# Mutating a minibinder against a 3'-5' exonuclease-like protein

The target is a 3'-5' exonuclease-like protein from Syzygium oleosum.

Target sequence: MSSHEISIIDHEIKEYTHNIYTVTFHDYSIQTMVTHSHSIATDWLTSCSSELRDVGSSRNSGLHIIGLDIGWFPNLHDQDNPVALLQIAVGMRCLIFLFQHELGIPQSLIDFLGNCSYVFVGVGIHDNVQKLVNHHGLNVTNVKDLHDWAEGCDRAEGPLS

Starting binder sequence: MIEEYLEKIEKKVEELEEILKEKVDEEEFDEIYKMFTYAIKSLLAQALIAVIIEEKEKKKKKK

Folding the sequences together gives this model.
């Protein structure tokens, strides 16, 4: 019997290009797209860009905050494995993009990560961004580590790489 | 074990939620809320990735 309460609904998409899941825990319900397809990722990113632009024009002159994380498949050769996936969270939606060597990087992802209107946030994000540059040549323009937002914390160590 | 990993994630999310509740009366609560909820969303995405990997391993064993 499972003792965890995180619930994942597989939407059982019949195409090989992507899957859609809903991840729930407490009041969080996050619809997550998982894809290696450049066209599906592009459509997802474009819909987010349009949605963010509409909200920003109504009341907010600040930057849009977007969640960013990276991951690996745990059964590969661990120490030198390239980054295997990228997580982008906008509101209650998430994209998990699966890097595939043969397909390269979609231009829409390059443009999204380089958009000066966004601030990408995460824990340990500077290290993650360095790995994206090293492994895939992906630059992320504006980043903020969540620890850096805890102003007033006495963090004399500074950023650790 | 996947179950132990998911329980660990749940505990981390609950810890962040408790801290968030303690901050509800702070003047900067909107910013604090955004900061913590993105951390929680990242943890939930990690849970999803673990489940996807576990399901793929089960399918390999059934072949």
């Amino acid at each position: 019997m499972s003792s965890h309460e995180i619930s994942i609904i597989d939407h059982e998409i019949k195409e090989y290009t992507h899957n859609i899941y809903t991840v729930t825990f407490h009041d969080y319900s996050i619809q997550t797209m998982v894809t290696h397809s450049h066209s599906i990722a592009t459509d997802w990113l474009t819909s987010c860009s349009s949605e963010l632009r509409d909200v920003g024009s109504s009341r907010n002159s600040g930057l849009h905050i977007i969640g960013l994380d990276i991951g690996w498949f745990p059964n590969l050769h661990d120490q030198d494995n390239p980054v295997a996936l990228l997580q982008i969270a906008v509101g209650m939606r998430c994209l998990i993009f699966l890097f595939q060597h043969e397909l390269g990087i979609p231009q829409s992802l390059i443009d999204f990560l380089g958009n000066c209107s966004y601030v990408f946030v995460g824990v340990g994000i500077h290290d993650n961004v360095q790995k994206l540059v090293n492994h895939h040549g992906l630059n992320v323009t504006n980043v903020k580590d969540l620890h850096d937002w805890a102003e007033g914390c006495d963090r004399a160590e500074g950023p650790l790489s | 074990m996947i179950e132990e990993y998911l329980e660990k994630i749940e505990k981390k999310v609950e810890e962040l939620e408790e801290i968030l509740k303690e901050k509800v009366d702070e003047e900067e609560f909107d910013e604090i809320y955004k900061m913590f909820t993105y951390a929680i969303k990242s943890l939930l995405a990690q849970a999803l990735i673990a489940v996807i990997i576990e399901e793929k391993e089960k399918k390999k064993k059934k072949k």

All structures here are computer models, and all effects on binding are predicted from them rather than measured.

## Design 1

Are the binder mutations Met35Ile, Ala39Val and Ile52Leu likely to hurt the interaction with the target?

Yes, they are predicted to hurt it badly, so the starting binder remains the current lead. Ile35 keeps methionine's contacts with target Leu146 and Trp149 and adds Val121. Val39 reaches target Gly122, Leu52 still meets target Tyr21, and binder Tyr38 loses target Ala89. These modest shifts do not explain so large a drop.

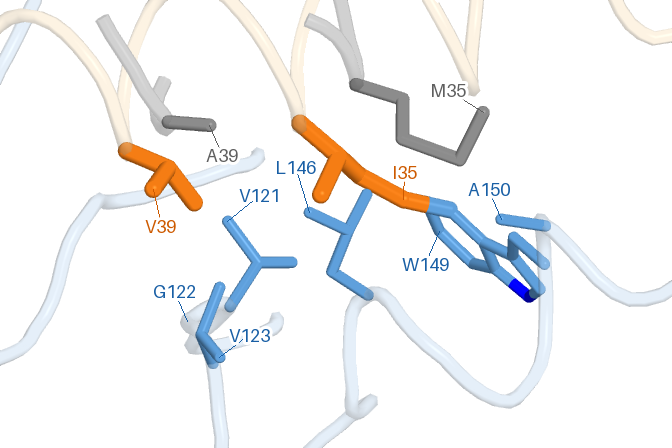
Met35Ile and Ala39Val near target Val121, Gly122, Leu146 and Trp149, with old side chains gray, new ones orange and target residues blue. Here and below, any dashes link polar atoms that lie close in one sampled model; the discussion ignores those that don't recur across predictions.

## Design 2

Would Glu17Gly, Ala39Ser and Ile49Asn help or hurt the interaction?

Hurt, severely, in the prediction, and the binder cannot be placed reliably. In the current lead, Glu17 hydrogen-bonds to target His26, and Ile49 rests against target Leu85 and Ile96. Glycine may loosen the first helix, and asparagine probably suits those greasy neighbours poorly, but neither effect is isolated.

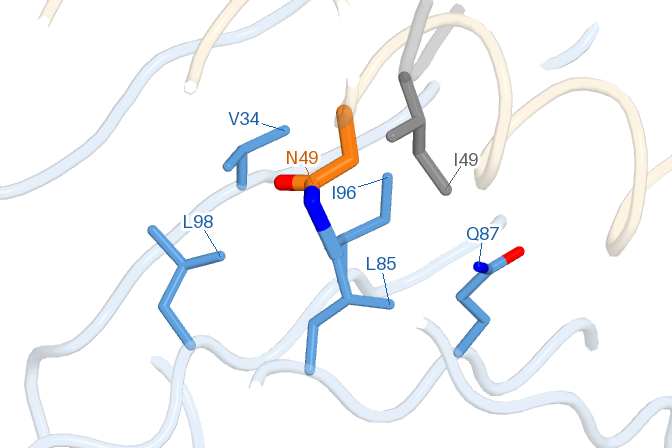
Ile49Asn among target Leu85, Gln87 and Ile96.

## Design 3

Is the variant with Glu7Lys and Ser42Leu a gain or a loss for binding?

A predicted gain, and it becomes the current lead. On the second helix, Leu42 trades serine's hydrogen bond to target Asp69 for packing against Gly67 and Leu68. Binder residue 7 shifts from target His4 to Ser3. Leucine may fill space that serine leaves open, though either mutation could be responsible.

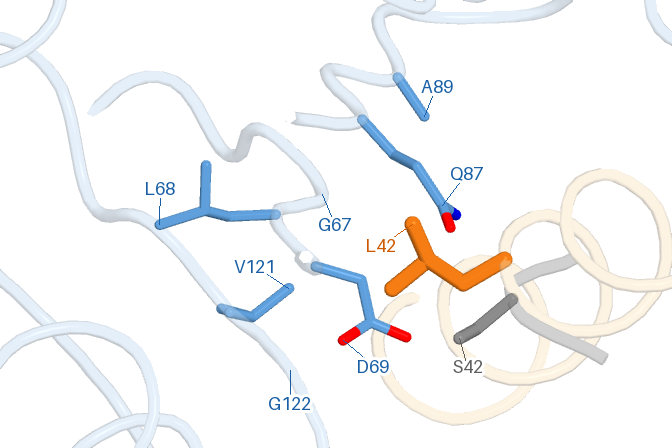
Ser42Leu beside target Gly67, Leu68 and Asp69.

## Design 4

How would Leu42Asn, Ile52Leu and Ile53Lys change the binder's engagement with the target?

They strengthen modelled engagement, and all three are carried forward. Asn42 hydrogen-bonds to the backbone of target Leu68, where leucine only packed. Lys53 keeps target Phe73, adds Pro74 and bonds to the backbone of Trp72, while Leu52 stays on target Tyr21. Pairing polar side chains with available backbone groups plausibly supplies the gain.

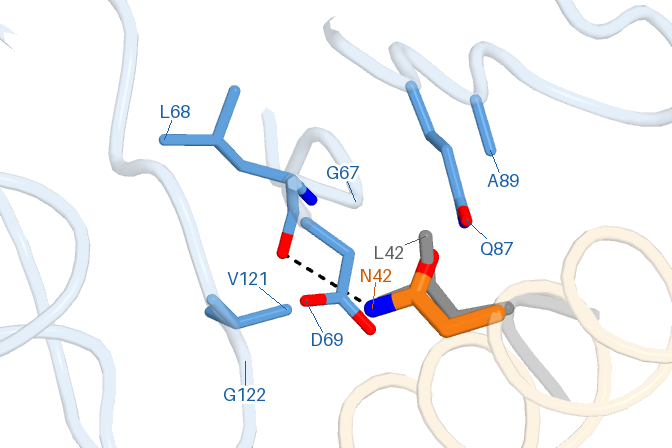
Leu42Asn beside target Gly67, Leu68 and Gln87.

## Design 5

Is complex formation favoured or disfavoured by Lys11Arg and Val13Ile?

Neither; predicted formation is about the same, and the current lead stands. Binder residue 11 makes no lasting target contact as lysine or arginine. Ile13 leans on target Phe25 just as valine does.

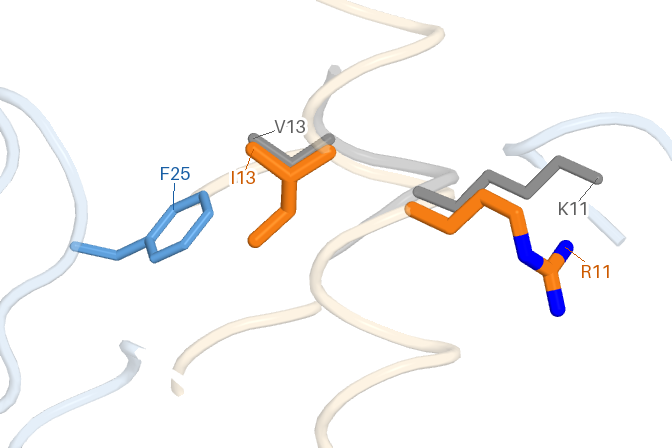
Val13Ile and Lys11Arg, with target Phe25.

## Design 6

Would you expect Glu14His, Leu48Ile and Lys60Tyr to destabilise the complex?

No, computed stability stays about level, and the mutations are set aside. Ile48 retains target Ile8, Tyr21, Val23 and Thr32 and adds Ile96, suggesting that this largely nonpolar patch accepts either isomer. His14 has less contact with target His26 than glutamate does, and Tyr60 only grazes target Asn75. New packing near the target's N-terminus may offset hydrogen bonds lost by binder Glu17 and Tyr38.

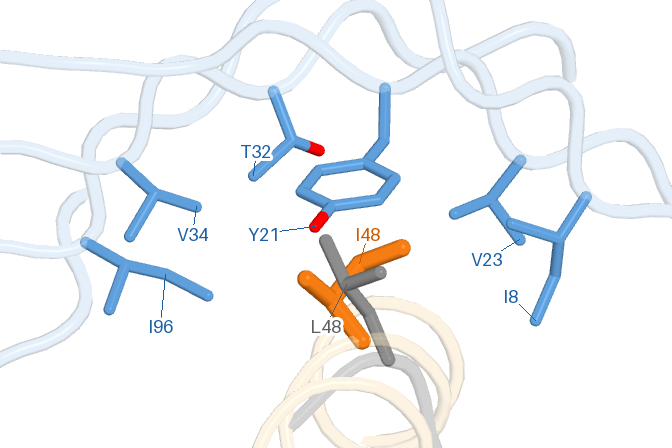
Leu48Ile among target Ile8, Tyr21, Val23 and Thr32.

## Design 7

Are Met35Ile and Phe36Leu likely to hurt the interaction?

Yes, they are predicted to hurt it, so neither is kept. Met35 spans target Ile65, Val121, Lys144, Leu146 and Trp149, whereas the shorter isoleucine reaches only the last two. Leu36 gains target Trp149 as binder Glu31 loses it. Methionine's reach may matter here, though Phe36Leu could also contribute.

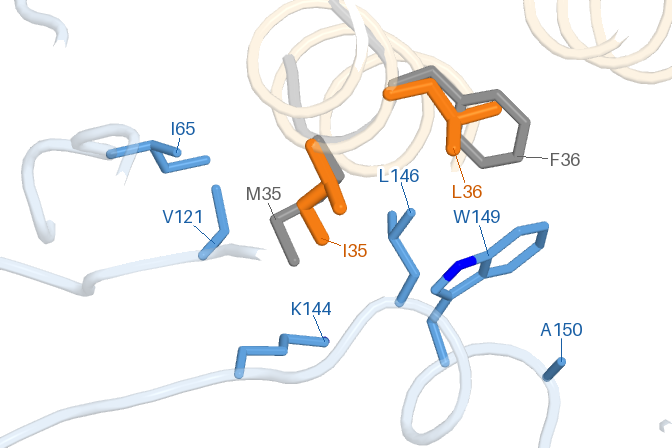
Met35Ile and Phe36Leu near target Leu146, Trp149 and Ala150.

## Design 8

Would Glu10Arg and Gln46Thr help or hurt the interaction?

Hurt, by a wide predicted margin, leaving no trustworthy model of the complex. In the current lead, Glu10 lies against target Glu5, Ile6 and Phe25 and hydrogen-bonds to the Ile6 backbone. Arginine's side chain cannot accept such a bond. Since Gln46 only brushes target Asp69 and Gln87, Glu10Arg seems the likelier cause.

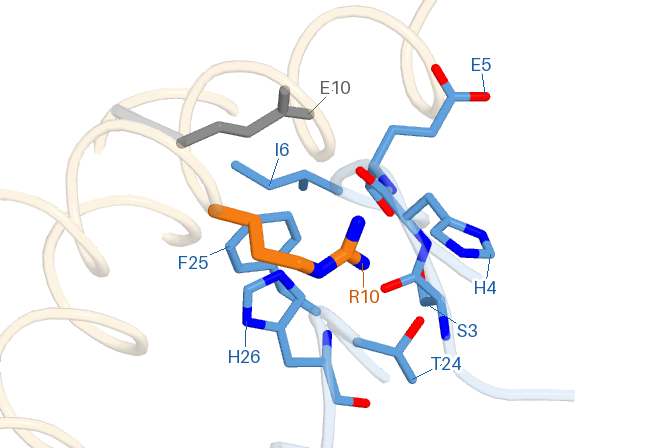
Glu10Arg, laid onto the earlier design's pose, near target Glu5, Ile6 and Phe25.

## Design 9

Is the variant with Lys34Thr, Tyr38Asn and Asn42Ile a gain or a loss for binding?

Seemingly a wash in the prediction, so the current lead holds. Asn38 gives up much of tyrosine's packing and its backbone bonds to target Ile65 and Gly91, but bonds to the Gly67 backbone. Ile42 replaces the bond to target Leu68 with packing against Gly67 and Asp69, and Thr34 keeps target Ile65. Tyrosine's broad contact appears dispensable in this combination.

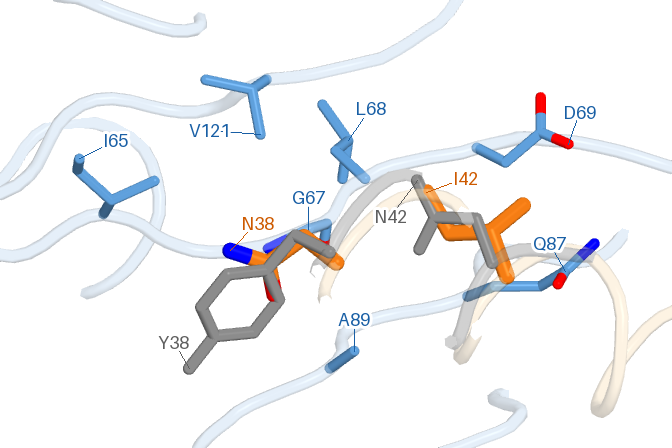
Tyr38Asn and Asn42Ile near target Gly67, Asp69 and Val121.

## Design 10

How would Lys12Gln, Val13Leu and Lys56Met change engagement?

They greatly weaken modelled engagement and are dropped. Gln12 largely withdraws from target Pro159, and Met56 loses a faint touch on target Phe73. Leu13 keeps target Phe25 and adds Ile6, while binder Leu44 exchanges target Tyr28 for Val23. Leucine may disturb neighbouring packing in a way that isoleucine does not, but the contacts leave the size of the loss unexplained.

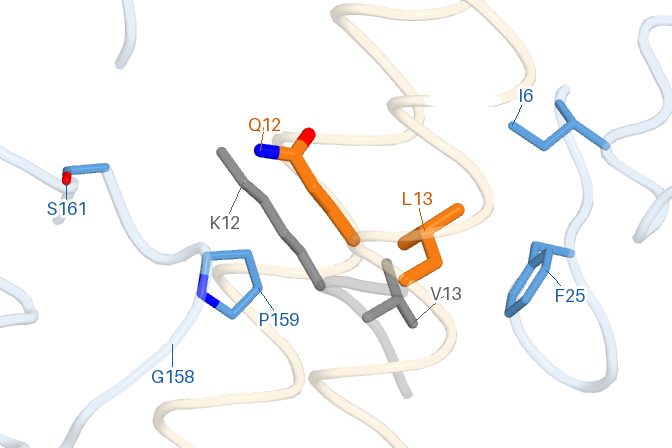
Val13Leu and Lys12Gln near target Ile6, Phe25 and Pro159.

## Design 11

Is complex formation favoured or disfavoured by Phe36Ile and Tyr38Asn?

Strongly disfavoured in the prediction, with no dependable placement, so neither is kept. Asn38 is tolerated in design 9, which points to Phe36Ile or to the absence of that design's other mutations. Phe36 scarcely meets target Ala150, so it may instead support the binder's own fold.

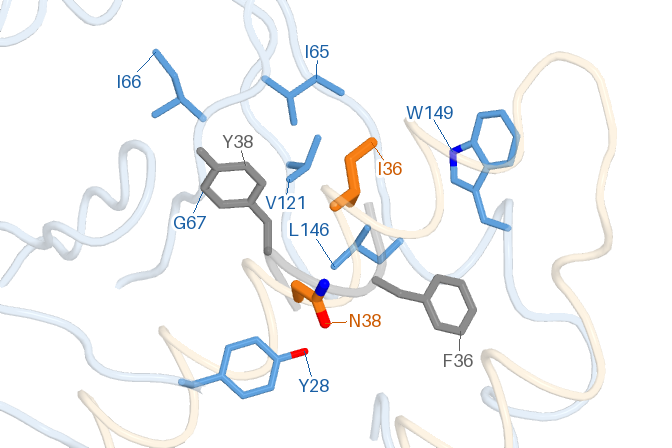
Tyr38Asn and Phe36Ile, laid onto the earlier design's pose, near target Ile65, Gly67 and Trp149.

## Design 12

Would you expect Glu15Ala, Ile40Ala and Ile49Gln to destabilise the complex?

Yes, the predicted complex is much less stable and its geometry uncertain. In the current lead, Glu15 meets target Pro159, Ile40 meets target Tyr28, and Ile49 meets target Leu85, Gln87 and Ile96. As in design 2, a polar residue 49 accompanies a steep loss, suggesting a hydrophobic requirement, although other mutations confound both cases.

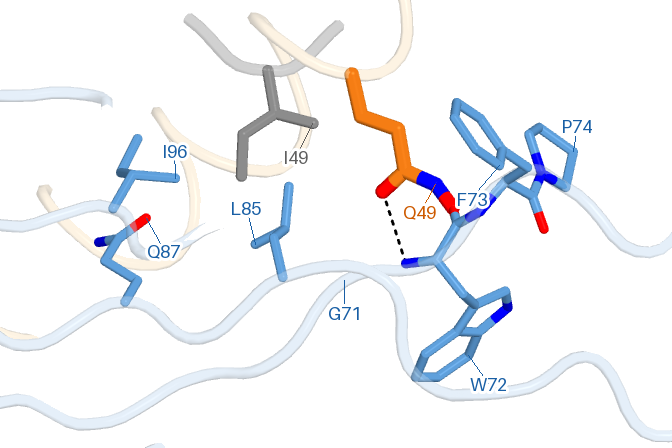
Ile49Gln among target Phe73, Leu85, Gln87 and Ile96.

## Design 13

Are Val13Ile, Lys34Glu and Tyr38Ala likely to hurt the interaction?

No, they are predicted to help, and this becomes the current lead. Of tyrosine's partners, Ala38 retains only target Val121. Ile13 and Glu34 keep target Phe25 and Ile65, respectively. Binder Phe36, Lys41 and Leu44 gain target Trp149, Ala89 and Val23, in that order.

Removing the bulky ring may let the helix settle better. Val13Ile appears neutral in design 5, but the charge reversal at position 34 could share the credit.

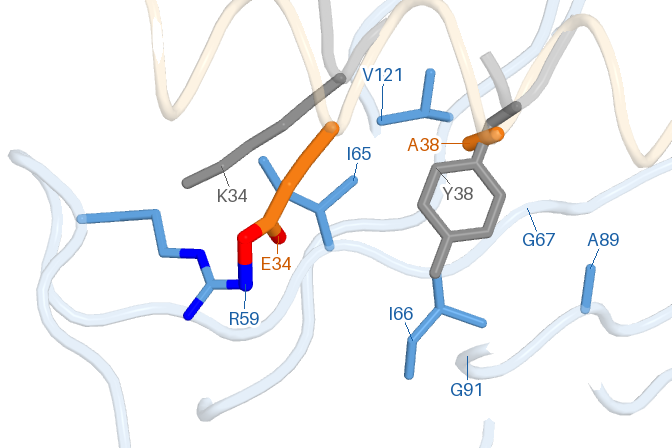
Tyr38Ala and Lys34Glu near target Arg59, Ile65 and Val121.

## Design 14

Would Met35Ile and Lys41Ala help or hurt the interaction?

Neither, really, as predicted, and the current lead stays. Ile35 holds only target Ile65 and Trp149, while Ala41 loses lysine's bond to the target Gly91 backbone. New contacts from binder Glu17 to target Tyr28 and from binder Leu44 to target Ile30 may compensate.

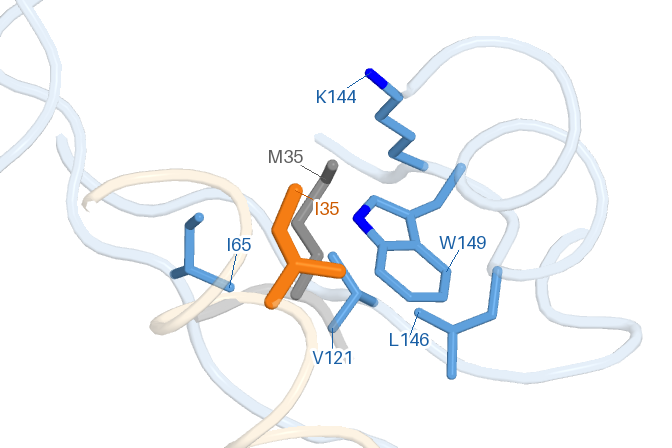
Met35Ile with target Ile65, Val121 and Trp149.

## Design 15

Is the variant with Ile19Met and Met35Ile a gain or a loss for binding?

Seemingly neither in the model, so it is not adopted. Ile35 loses target Val121 and Trp149, and Met19 only skims target Ala150 and Cys153. Binder Lys56 gains target Pro74 and a backbone bond to Asn75. Any cost of Met35Ile apparently depends on the surrounding sequence.

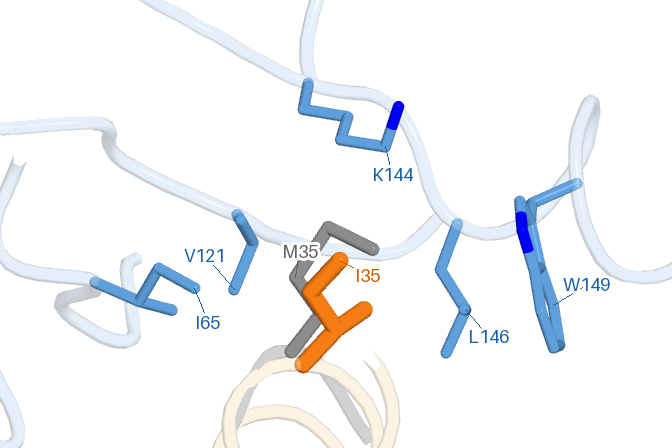
Met35Ile with target Ile65, Lys144 and Leu146.

## Design 16

How would Glu17Met, Thr37Asp and Ala39Val change engagement?

They leave modelled engagement roughly unchanged and are not kept. Met17 swaps a hydrogen bond to target His26 for packing against His26 and Tyr28. Asp37 adds a bond to target Tyr28, and Val39 nestles against target Gly122, Val123 and Leu146. The added contacts bring no evident advantage.

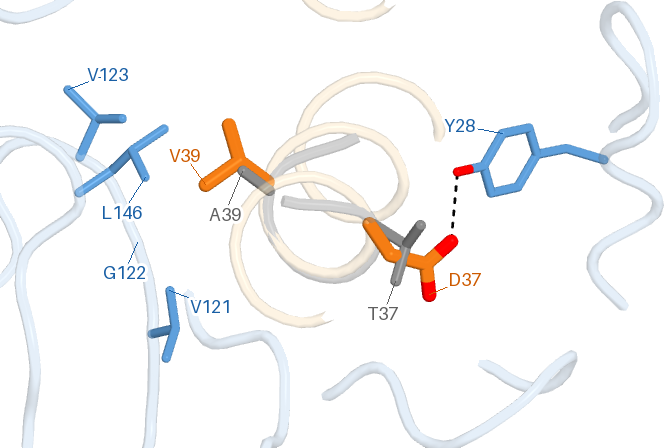
Ala39Val and Thr37Asp near target Tyr28, Gly122, Val123 and Leu146.

## What the target wants

Design 13 is the best overall, with far better predicted binding than the start and a confidently modelled interface. It carries Glu7Lys, Val13Ile, Lys34Glu, Tyr38Ala, Ser42Asn, Ile52Leu and Ile53Lys.

Final binder sequence: MIEEYLKKIEKKIEELEEILKEKVDEEEFDEIYEMFTAAIKNLLAQALIAVLKEEKEKKKKKK

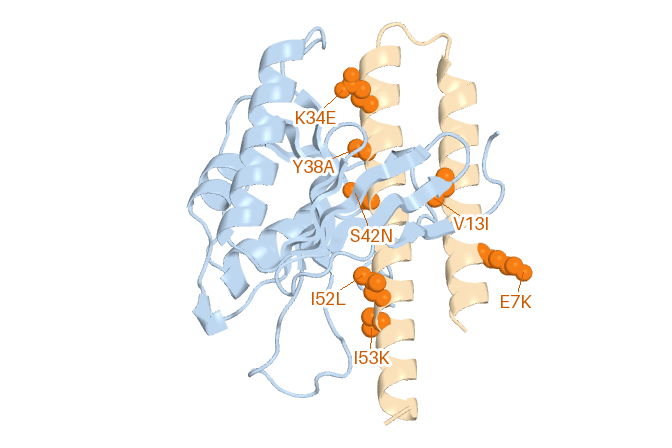
The final complex, with the target pale blue, the binder pale orange and side chains that differ from the start as orange spheres.

The predictions favour a hydrophobic face on the binder's second helix: Leu44 and Leu48 around target Val23, Ile49 against target Leu85 and Ile96, and Ile40 on target Tyr28. Met35 and Phe36 are the safest pair beside target Trp149. On the first helix, valine or isoleucine at position 13 suits target Phe25.

They also favour polar side chains that reach the target's backbone, notably Glu10 at target Ile6 and Asn42 at target Leu68 and Val121, although position 42 can accommodate a hydrophobic residue. Position 38 can be as small as alanine, at least alongside Glu34.

The choices to avoid, each inferred from combined mutations, are a polar residue at binder position 49, arginine at 10, leucine at 13, glycine at 17, and leucine or isoleucine in place of Phe36.